Tutorial: Mutating a Minibinder Against an Anti-Sigma 70 Factor

The target is an anti-RNA polymerase sigma 70 factor from unclassified Gammaproteobacteria; the sequence shown may be one domain of it.

Target sequence: MLKQTESKTQHWGKVDQLIEGWLKERQDLIILYCAVDGLKEFAPNDTPISVKLQAFSQLLIDYVSAGHFEIYDELTQEAEEFKDDYSGLVNTILPRIQESTELALDFNDKYANLELCIESLHQVATDLSLLGEKMVDRFELEDQMIDVLHTRHREMVA

Starting binder sequence: MPRRLEDLSDAELEARSERSQRYAAIYRQYLRALRAAERSGDGDGFARAEFELQREYRRTARA

Structure prediction before any mutation:
């Protein structure tokens, strides 16, 4: 009932602000990735990179979780409101996104607290490289979903 | 300007870490439920699990 009393323009704007905030978090994640990736070249000593890796791992998990449990859910609800046939797109994209999710969760298992991070540093260059490749793929898939399920509606509510 | 992570108290750092770990646990349970449904074909069971995990996420996000 509450959703039915809200105009499509108002609802579209709320979803747009949610996406904007989430994409800002993505930008912060990319910045922190670059910072930890740069440190791996200078860190035979484990302390400075470990703090940033812990922060990166936390932001990574926050980002992928908000994506799945907030953003994708809102996008499918919007698609239903605009009567889009979204099932083909979503069924193609979500399994590919899940590949990067497993990598993100596995990364977090190694780097989320300081003690585990120190034990795992010997493999950090490999872990960061693979994660970075899969996260780029994920971002492209997420951008496709946003474009088709949200951005293209802008002319219909403006 | 907010302080750097190094400026947070030990309690604040622990709370951020605990919340992120709760998110990770929720997401792992989602993936486990998805794989179980793929093996069993139990779509109703998956929908129920997904609904409960969605609720748990929102509760954690508001804490």
């Amino acid at each position: 009932m509450l959703k039915q009393t809200e105009s499509k323009t108002q609802h579209w704007g709320k979803v747009d602000q949610l996406i904007e905030g989430w994409l800002k978090e993505r930008q912060d994640l990319i910045i922190l990735y670059c910072a930890v990736d740069g440190l791996k070249e200078f860190a035979p000593n484990d302390t400075p990179i470990s703090v940033k890796l812990q922060a990166f791992s936390q932001l990574l998990i926050d980002y992928v979780s908000a994506g799945h449990f907030e953003i994708y859910d809102e996008l499918t609800q919007e698609a239903e409101e605009f009567k889009d046939d979204y099932s083909g797109l979503v069924n193609t994209i979500l399994p590919r996104i899940q590949e990067s999710t497993e990598l993100a969760l596995d990364f977090n298992d190694k780097y989320a607290n300081l003690e585990l991070c120190i034990e795992s540093l010997h493999q950090v260059a490999t872990d960061l490289s693979l994660l970075g490749e899969k996260m780029v793929d994920r971002f492209e898939l997420e951008d496709q979903m946003i474009d088709v399920l949200h951005t293209r509606h802008r002319e219909m509510v403006a | 300007m907010p302080r750097r992570l190094e400026d947070l108290s030990d309690a604040e750092l622990e709370a951020r870490s605990e919340r992120s770990q709760r998110y990770a646990a929720i997401y792992r349970q989602y993936l486990r439920a998805l794989r179980a449904a793929e093996r069993s074909g139990d779509g109703d069971g998956f929908a129920r699990a997904e609904f409960e995990l969605q609720r748990e996420y929102r509760r954690t996000a508001r804490a």

All structures and binding effects here are computed, not measured, and may be wrong.

1. Q: Three binder mutations come together: Q21L, L53Q and Y57F. In the starting design, Gln21 on helix 1 hydrogen-bonds to target Asn108. On helix 2, Leu53 only grazes target Phe69, while Tyr57 lies against Ser65, Phe69 and Glu70 and hydrogen-bonds to Glu70. Up, down or flat: how does this mutant affect predicted binding?
A: Down, by a large margin, so the starting design remains the best so far. The model finds no reliable placement for the mutant, so its new contacts are unknown. A likely reason is that Leu21 and Phe57 both lack the polar group that their predecessors used for hydrogen bonding.

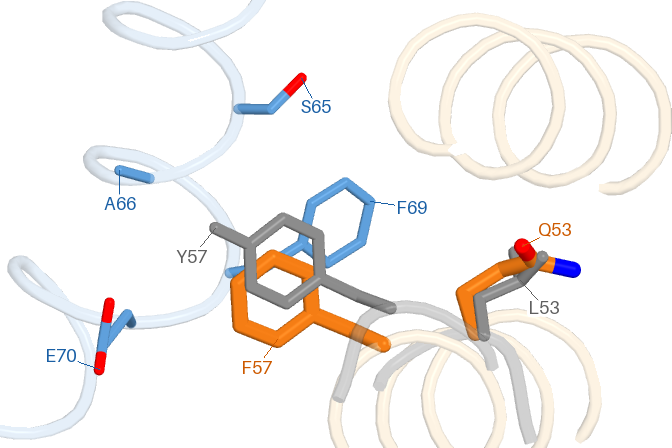
Close-up of Y57F and L53Q near target Ser65, Ala66, Phe69 and Glu70, with old side chains gray, new ones orange and target residues blue. Each close-up shows one of several predicted models, with close polar atoms joined by dashes; only those that persist from model to model count as bonds in the text.

2. Q: Now take S20L, L53I and Q54L. Binder Ser20, on helix 1, touches target Gln58 and hydrogen-bonds to Asp62. On helix 2, Leu53 grazes Phe69, and Gln54 rests on Phe69 while hydrogen-bonding to its backbone. What verdict would you give this mutant for binding the target?
A: Unfavourable; predicted binding drops sharply, and the best design so far is unchanged. Again the mutant has no trustworthy pose. Leucine cannot make side-chain hydrogen bonds, so the loss of polar partners at positions 20 and 54 may contribute.

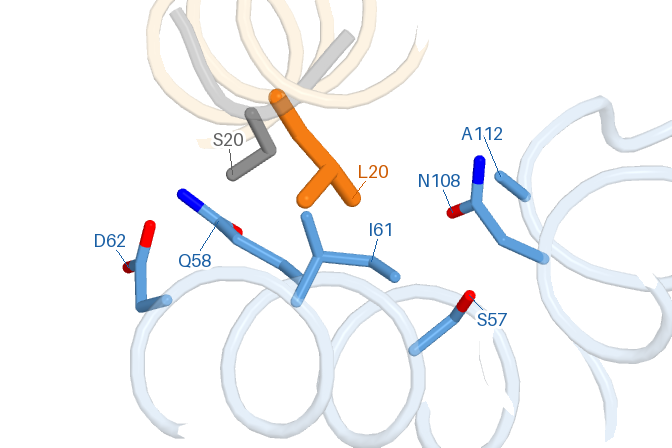
Close-up of S20L with target Ser57, Gln58, Ile61, Asp62, Asn108 and Ala112.

3. Q: Imagine a version of the best design so far that differs only by R16Y, I26L and R35K, all on helix 1. Binder Arg16 just brushes target Gln58, Ile26 sits on Phe69, and Arg35 forms a salt bridge with Glu102. How would its predicted affinity compare?
A: Much lower, so these mutations are dropped. No dependable pose emerges. The contacts do not explain the size of the fall: leucine is still greasy and lysine still carries a positive charge.

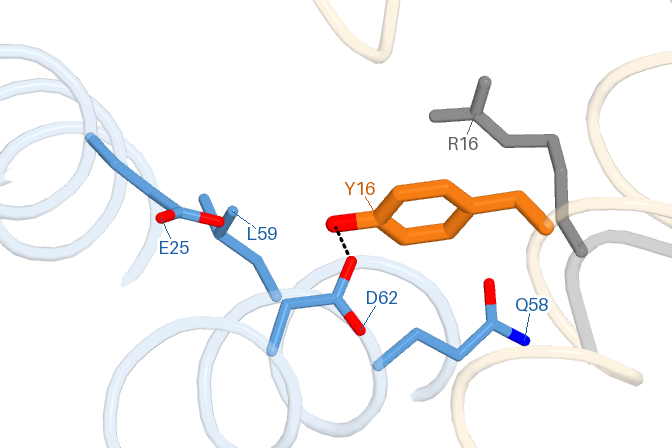
Close-up of R16Y with target Glu25, Gln58, Leu59 and Asp62.

4. Q: The next mutant carries R3L, Y23F and Y30W. Binder Arg3, in the loop before helix 1, has no steady target contact. On helix 1, Tyr23 lies against target Asp62 and Ser65, and Tyr30 against His68. How does the mutant compare with the best design so far?
A: It is predicted to bind better and becomes the new best, so all three mutations are carried forward. Leu3 still has no steady contact, and Phe23 keeps the same neighbours. Trp30 now hydrogen-bonds to His68 and also reaches Phe69 and Gln98. The larger aromatic surface of tryptophan may help, though the three mutations were not separated.

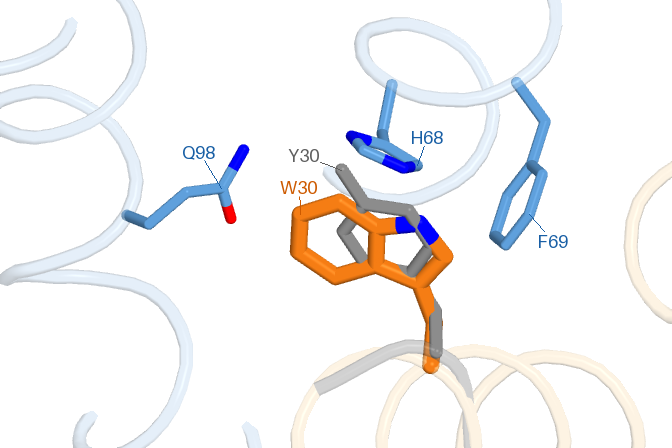
Close-up of Y30W with target His68, Phe69 and Gln98.

5. Q: Next come L5K, A24Q and Y27F. Binder Leu5, in the loop, rests on target Ala55; Ala24, on helix 1, sits on Ile61. Tyr27, also on helix 1, touches Val64, Ser65, His68, Phe69, Thr101 and Leu105, and hydrogen-bonds to Gln98, Thr101 and Arg138. Does predicted binding go down?
A: Yes, a long way down, and the best design so far stays in place. The model cannot place this mutant confidently. One plausible problem is that Lys5 and Gln24 bring charged or polar groups to spots where greasy side chains met greasy target residues.

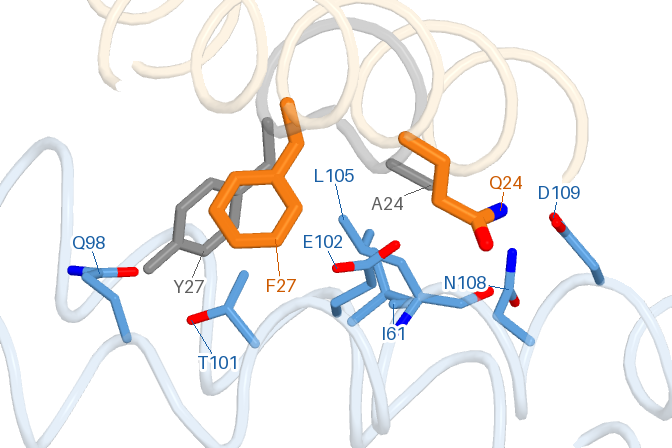
Close-up of Y27F and A24Q, the mutant laid onto the earlier design's pose, with target Ile61, Gln98, Thr101, Glu102, Leu105, Asn108 and Asp109.

6. Q: Consider A24L, Y27F and L31Y, all on helix 1. Binder Ala24 and Tyr27 have the contacts just described, and Leu31 touches target Thr101 and Glu102. In what direction, if any, would this mutant move predicted binding?
A: Strongly downward; none of the three is kept. This time there is a pose to inspect. Leu24 still meets Ile61, Phe27 keeps its packing but loses its hydrogen bonds, and Tyr31 gains a hydrogen bond to Gln98. Elsewhere, binder Gln21 loses its bond to Asn108, and Arg28 loses its contacts with Leu105. The new contacts probably do not make up for those losses.

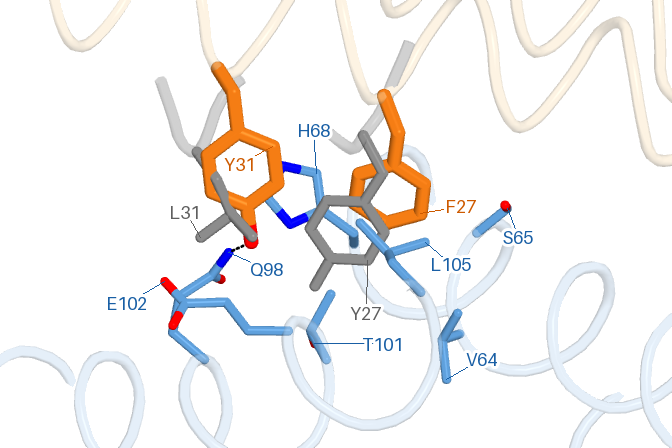
Close-up of Y27F and L31Y with target Val64, Ser65, His68, Gln98, Thr101, Glu102 and Leu105.

7. Q: This mutant combines S20Y, L31E and Y57T. Binder Ser20 touches target Gln58 and hydrogen-bonds to Asp62, Leu31 meets Thr101 and Glu102, and Tyr57 holds Ser65, Phe69 and Glu70. Up, down or flat for predicted binding?
A: Down, and heavily; the best design so far stands. The mutant's pose is too uncertain to read. Glu31 would place a negative charge near target Glu102, and like charges repel, which may be part of the trouble.

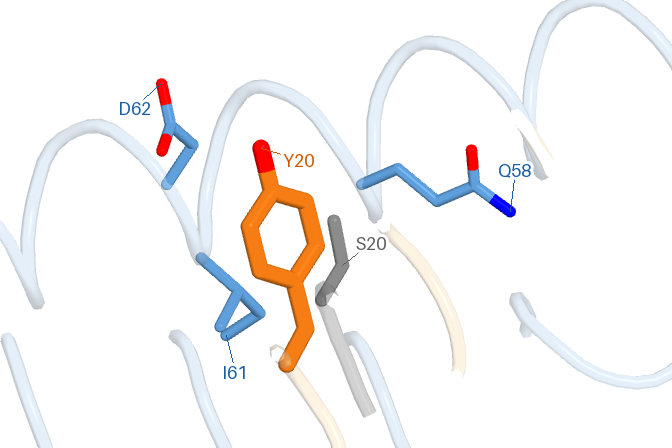
Close-up of S20Y with target Gln58, Ile61 and Asp62.

8. Q: Here the mutations are L5F, W30R and L53M. Binder Leu5 rests on target Ala55, Trp30 contacts His68, Phe69 and Gln98 with a hydrogen bond to His68, and Leu53 grazes Phe69. What is your verdict on binding?
A: Unfavourable, with a large predicted loss, so nothing changes in the best design so far. Phe5 actually gains contacts, reaching Leu32 and Lys52 as well as Ala55, and Met53 still just grazes Phe69. Arg30, however, keeps only Phe69. Swapping a broad aromatic for a charged chain there is a likely weakness.

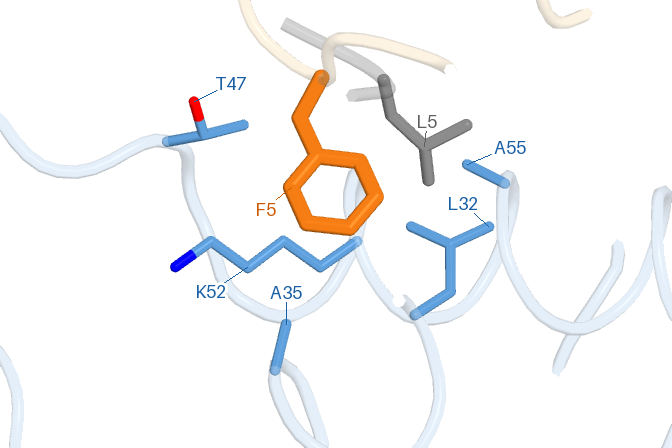
Close-up of L5F, the old binder laid onto the new pose, with target Leu32, Ala35, Thr47, Lys52 and Ala55.

9. Q: Imagine the best design so far with P2Y, L13K and F51A added. Binder Pro2 is in the loop, Leu13 on helix 1 and Phe51 on helix 2, and none has a steady target contact. How would the predicted affinity compare?
A: Higher. This mutant becomes the new best, and its three mutations join those already kept. Tyr2 now lies against target Leu32, while Lys13 and Ala51 still have no steady contact. The added aromatic contact may help, but the contacts cannot tell us what the other two contribute.

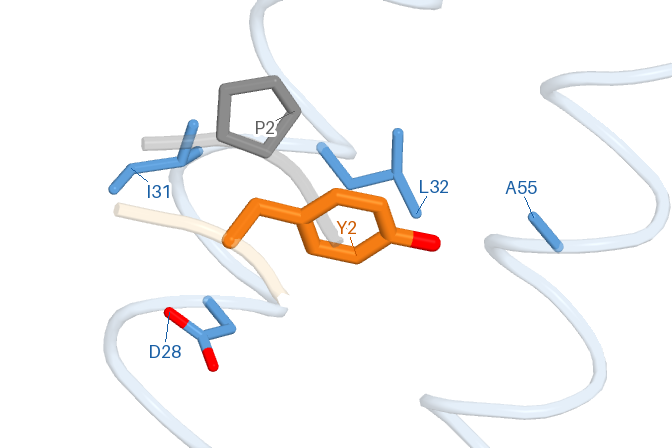
Close-up of P2Y with target Asp28, Ile31, Leu32 and Ala55.

10. Q: Now try R16F, S17A and F23Y on helix 1. Binder Arg16 and Ser17 only brush target Gln58, while Phe23 lies against Asp62 and Ser65. How does the mutant compare with the best design so far?
A: It is predicted to bind comparably, so the best design so far is retained. Phe16 reaches Gln58, Leu59 and Asp62, Ala17 rests on Gln58, and Tyr23 keeps the neighbours of Phe23. Meanwhile, Tyr2 loses Leu32, and Ser20 exchanges its bond to Asp62 for one to the backbone of Gln58. Gains and losses may simply balance.

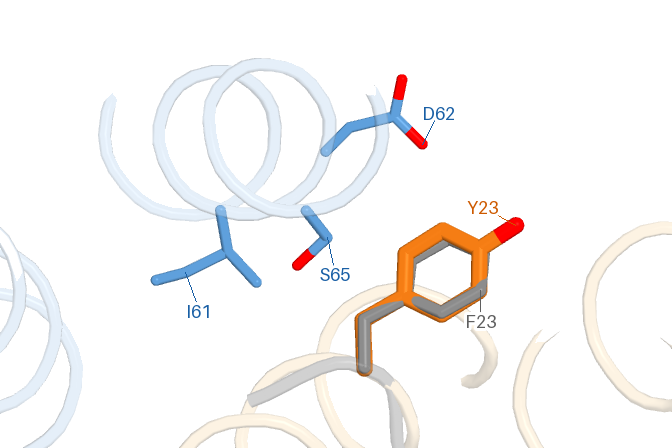
Close-up of F23Y with target Ile61, Asp62 and Ser65.

11. Q: Take S20M, W30H and Y57N. Binder Ser20 touches target Gln58 and hydrogen-bonds to Asp62, Trp30 contacts His68 and Gln98, and Tyr57 contacts Ser65, Phe69 and Glu70. Does predicted binding fall?
A: Yes, severely, and the mutant is set aside. It has no pose firm enough to interpret. His30 and Asn57 are both smaller than the aromatic residues they replace, so lost contact area is a reasonable suspect.

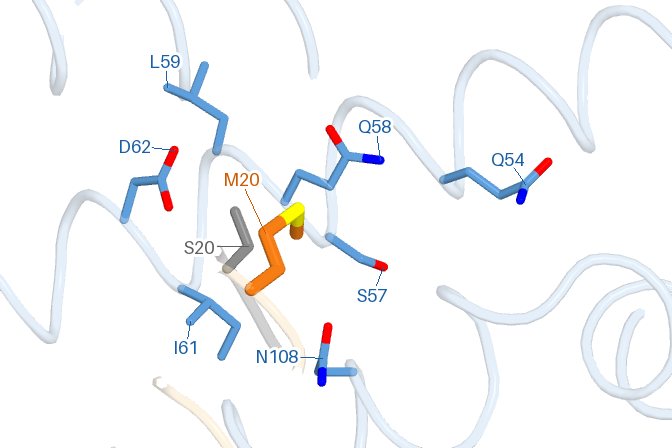
Close-up of S20M, the mutant laid onto the earlier design's pose, with target Gln54, Ser57, Gln58, Leu59, Ile61, Asp62 and Asn108.

12. Q: Next, F23Q, I26V and Y57N. Binder Phe23 lies against target Asp62 and Ser65, Ile26 sits on Phe69, and Tyr57 covers Ser65, Phe69 and Glu70. Which way, if any, does predicted binding move?
A: Far downward; the best design so far is untouched. The pose is again unreliable. Two aromatic side chains give way to polar, non-aromatic ones, which probably weakens the packing.

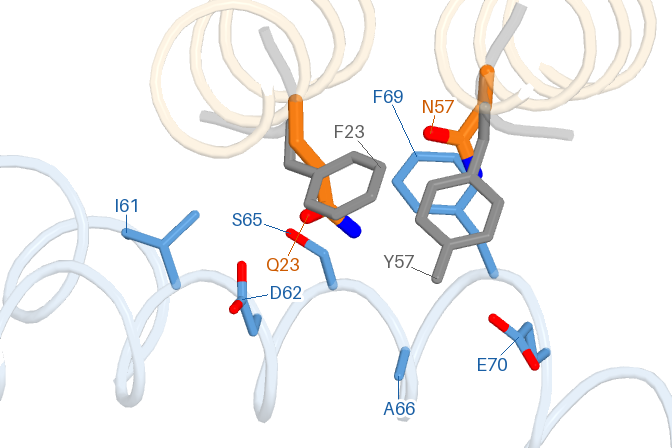
Close-up of Y57N and F23Q, the mutant laid onto the earlier design's pose, with target Ile61, Asp62, Ser65, Ala66, Phe69 and Glu70.

13. Q: This mutant has Y27L, L31H and R35A on helix 1. Binder Tyr27 has its wide set of packing contacts and hydrogen bonds, Leu31 meets target Thr101 and Glu102, and Arg35 forms a salt bridge with Glu102. Up, down or flat?
A: Down, with a large predicted loss, so the mutant is not adopted. Leu27 keeps most of the packing but no hydrogen bonds, His31 merely grazes Glu102, and Ala35 has no steady contact. The missing positive charge opposite Glu102 is a likely contributor.

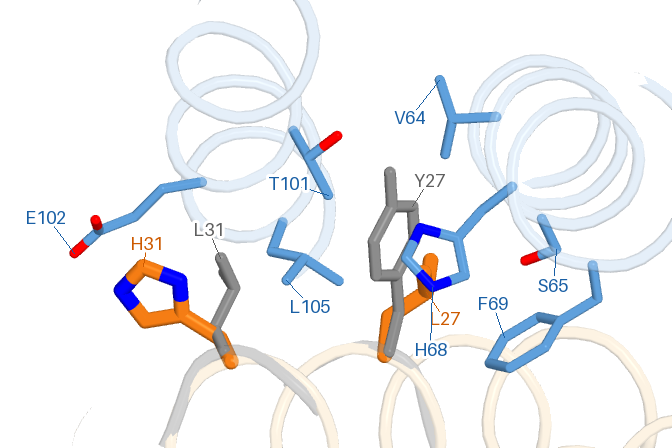
Close-up of Y27L and L31H with target Val64, Ser65, His68, Phe69, Thr101, Glu102 and Leu105.

14. Q: Consider A24Y, Q54V and Y57F. Binder Ala24 sits on target Ile61, Gln54 packs against Phe69 and hydrogen-bonds to its backbone, and Tyr57 hydrogen-bonds to Glu70. What verdict does this mutant earn?
A: Unfavourable; predicted binding falls steeply, and the best design so far holds. No confident placement is available. Val54 and Phe57 cannot make the side-chain hydrogen bonds of the residues they replace, which may hurt.

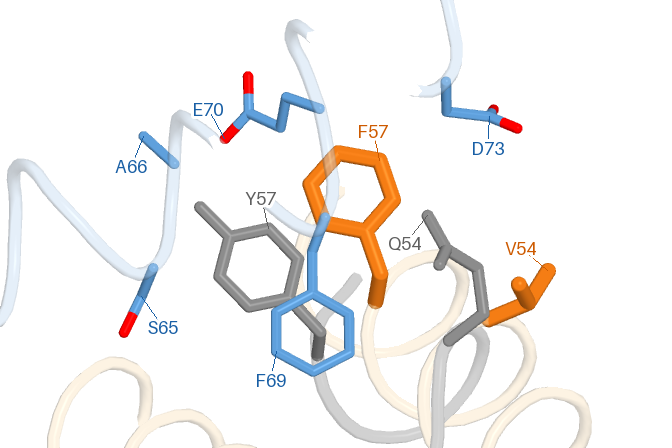
Close-up of Y57F and Q54V, the mutant laid onto the earlier design's pose, with target Ser65, Ala66, Phe69, Glu70 and Asp73.

15. Q: Imagine the best design so far with R16L, S17A and Y27L. Binder Arg16 and Ser17 brush target Gln58, and Tyr27 has its packing and its bonds to Gln98, Thr101 and Arg138. How would predicted affinity compare?
A: Roughly unchanged, so the best design so far is kept. Leu16 and Ala17 still brush Gln58. Leu27 retains Val64, Ser65, His68, Phe69 and Leu105 without the hydrogen bonds. Tyr2 moves from Leu32 to Ala55, Gln58 and Leu59, while the bonds from Ser20 to Asp62 and Gln21 to Asn108 disappear. Leucine's greasy packing, with Tyr2's new contacts, may offset the lost polar ones.

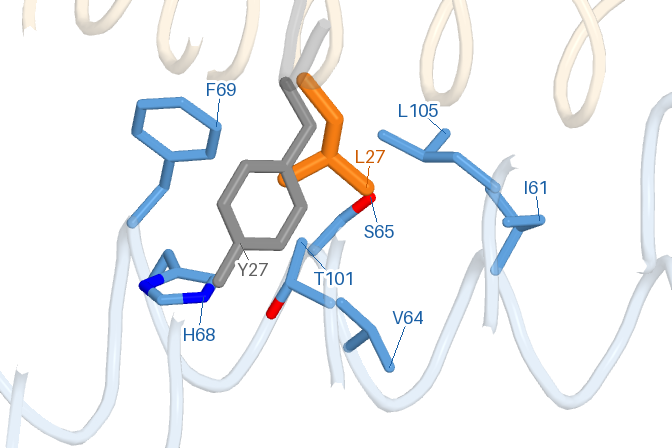
Close-up of Y27L with target Ile61, Val64, Ser65, His68, Phe69, Thr101 and Leu105.

16. Q: Finally, S20L, A24V and Y27L. Binder Ser20 touches target Gln58 and bonds to Asp62, Ala24 sits on Ile61, and Tyr27 has its usual broad contacts. How does this mutant compare with the best design so far?
A: It is predicted to bind much worse and is rejected. Leu20 touches Gln58 and Ile61, Val24 reaches Ile61 and Leu105, and Leu27 keeps just Val64, Phe69 and Leu105. Arg28 also loses its salt bridge with Asp106, a charge pairing whose absence may matter.

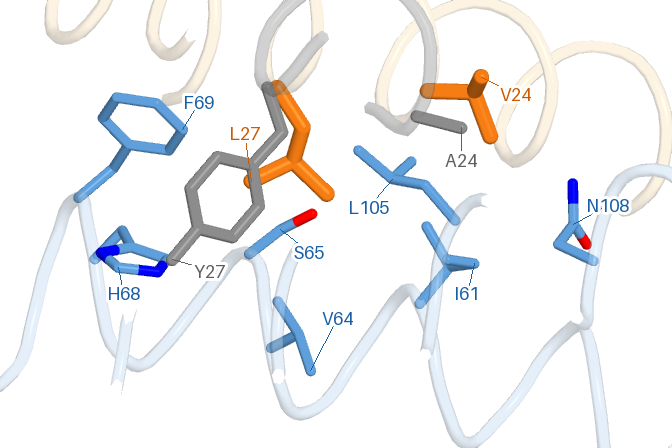
Close-up of Y27L and A24V with target Ile61, Val64, Ser65, His68, Phe69, Leu105 and Asn108.

The overall best is therefore the mutant from paragraph 9, carrying P2Y, R3L, L13K, Y23F, Y30W and F51A. It is predicted to bind better than the starting design.

Final binder sequence: MYLRLEDLSDAEKEARSERSQRFAAIYRQWLRALRAAERSGDGDGFARAEAELQREYRRTARA

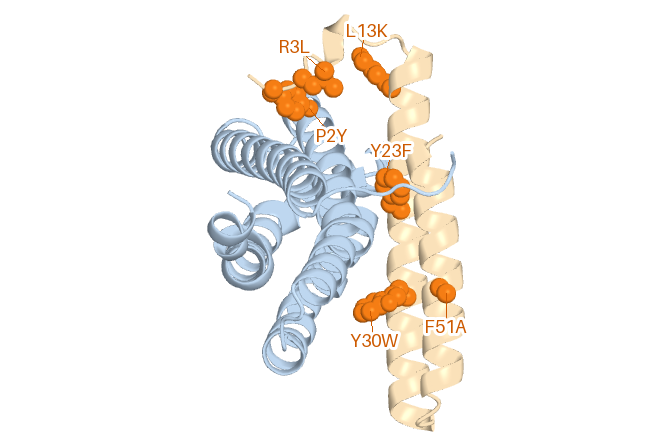
The whole final complex, target pale blue and binder pale orange, with side chains that differ from the start shown as orange spheres.

What this target wants from a binder

The predictions favor a helix 1 that lays aromatic and greasy side chains over target Ile61, Ser65, His68, Phe69 and Leu105, with charged groups at the edge. Position 30 does best as tryptophan; arginine and histidine appear in losing mutants. Position 23 seems to accept phenylalanine or tyrosine, but glutamine appears in a poor mutant. Tyrosine at 27 makes the most contacts, yet leucine is tolerated in one combination, so its hydroxyl is not clearly essential.

Keep position 20 a small, polar serine beside Asp62, and position 24 a small alanine over Ile61: every larger replacement tried at either sits in a losing mutant. Leucine at 31 and isoleucine at 26 are also safest unchanged. Arginines at 28 and 35 suit the acidic Asp106, Asp109 and Glu102. On helix 2, keep Gln54 and Tyr57, which pair packing on Phe69 with hydrogen bonds. In the loop, Tyr2 offers extra contact near Leu32, while positions 16 and 17 have some freedom.

Avoid negative charge near Glu102, and avoid trading the polar groups at 20, 54 and 57 for purely greasy ones. Because mutations always came in threes, these remain leanings, not proofs about single positions.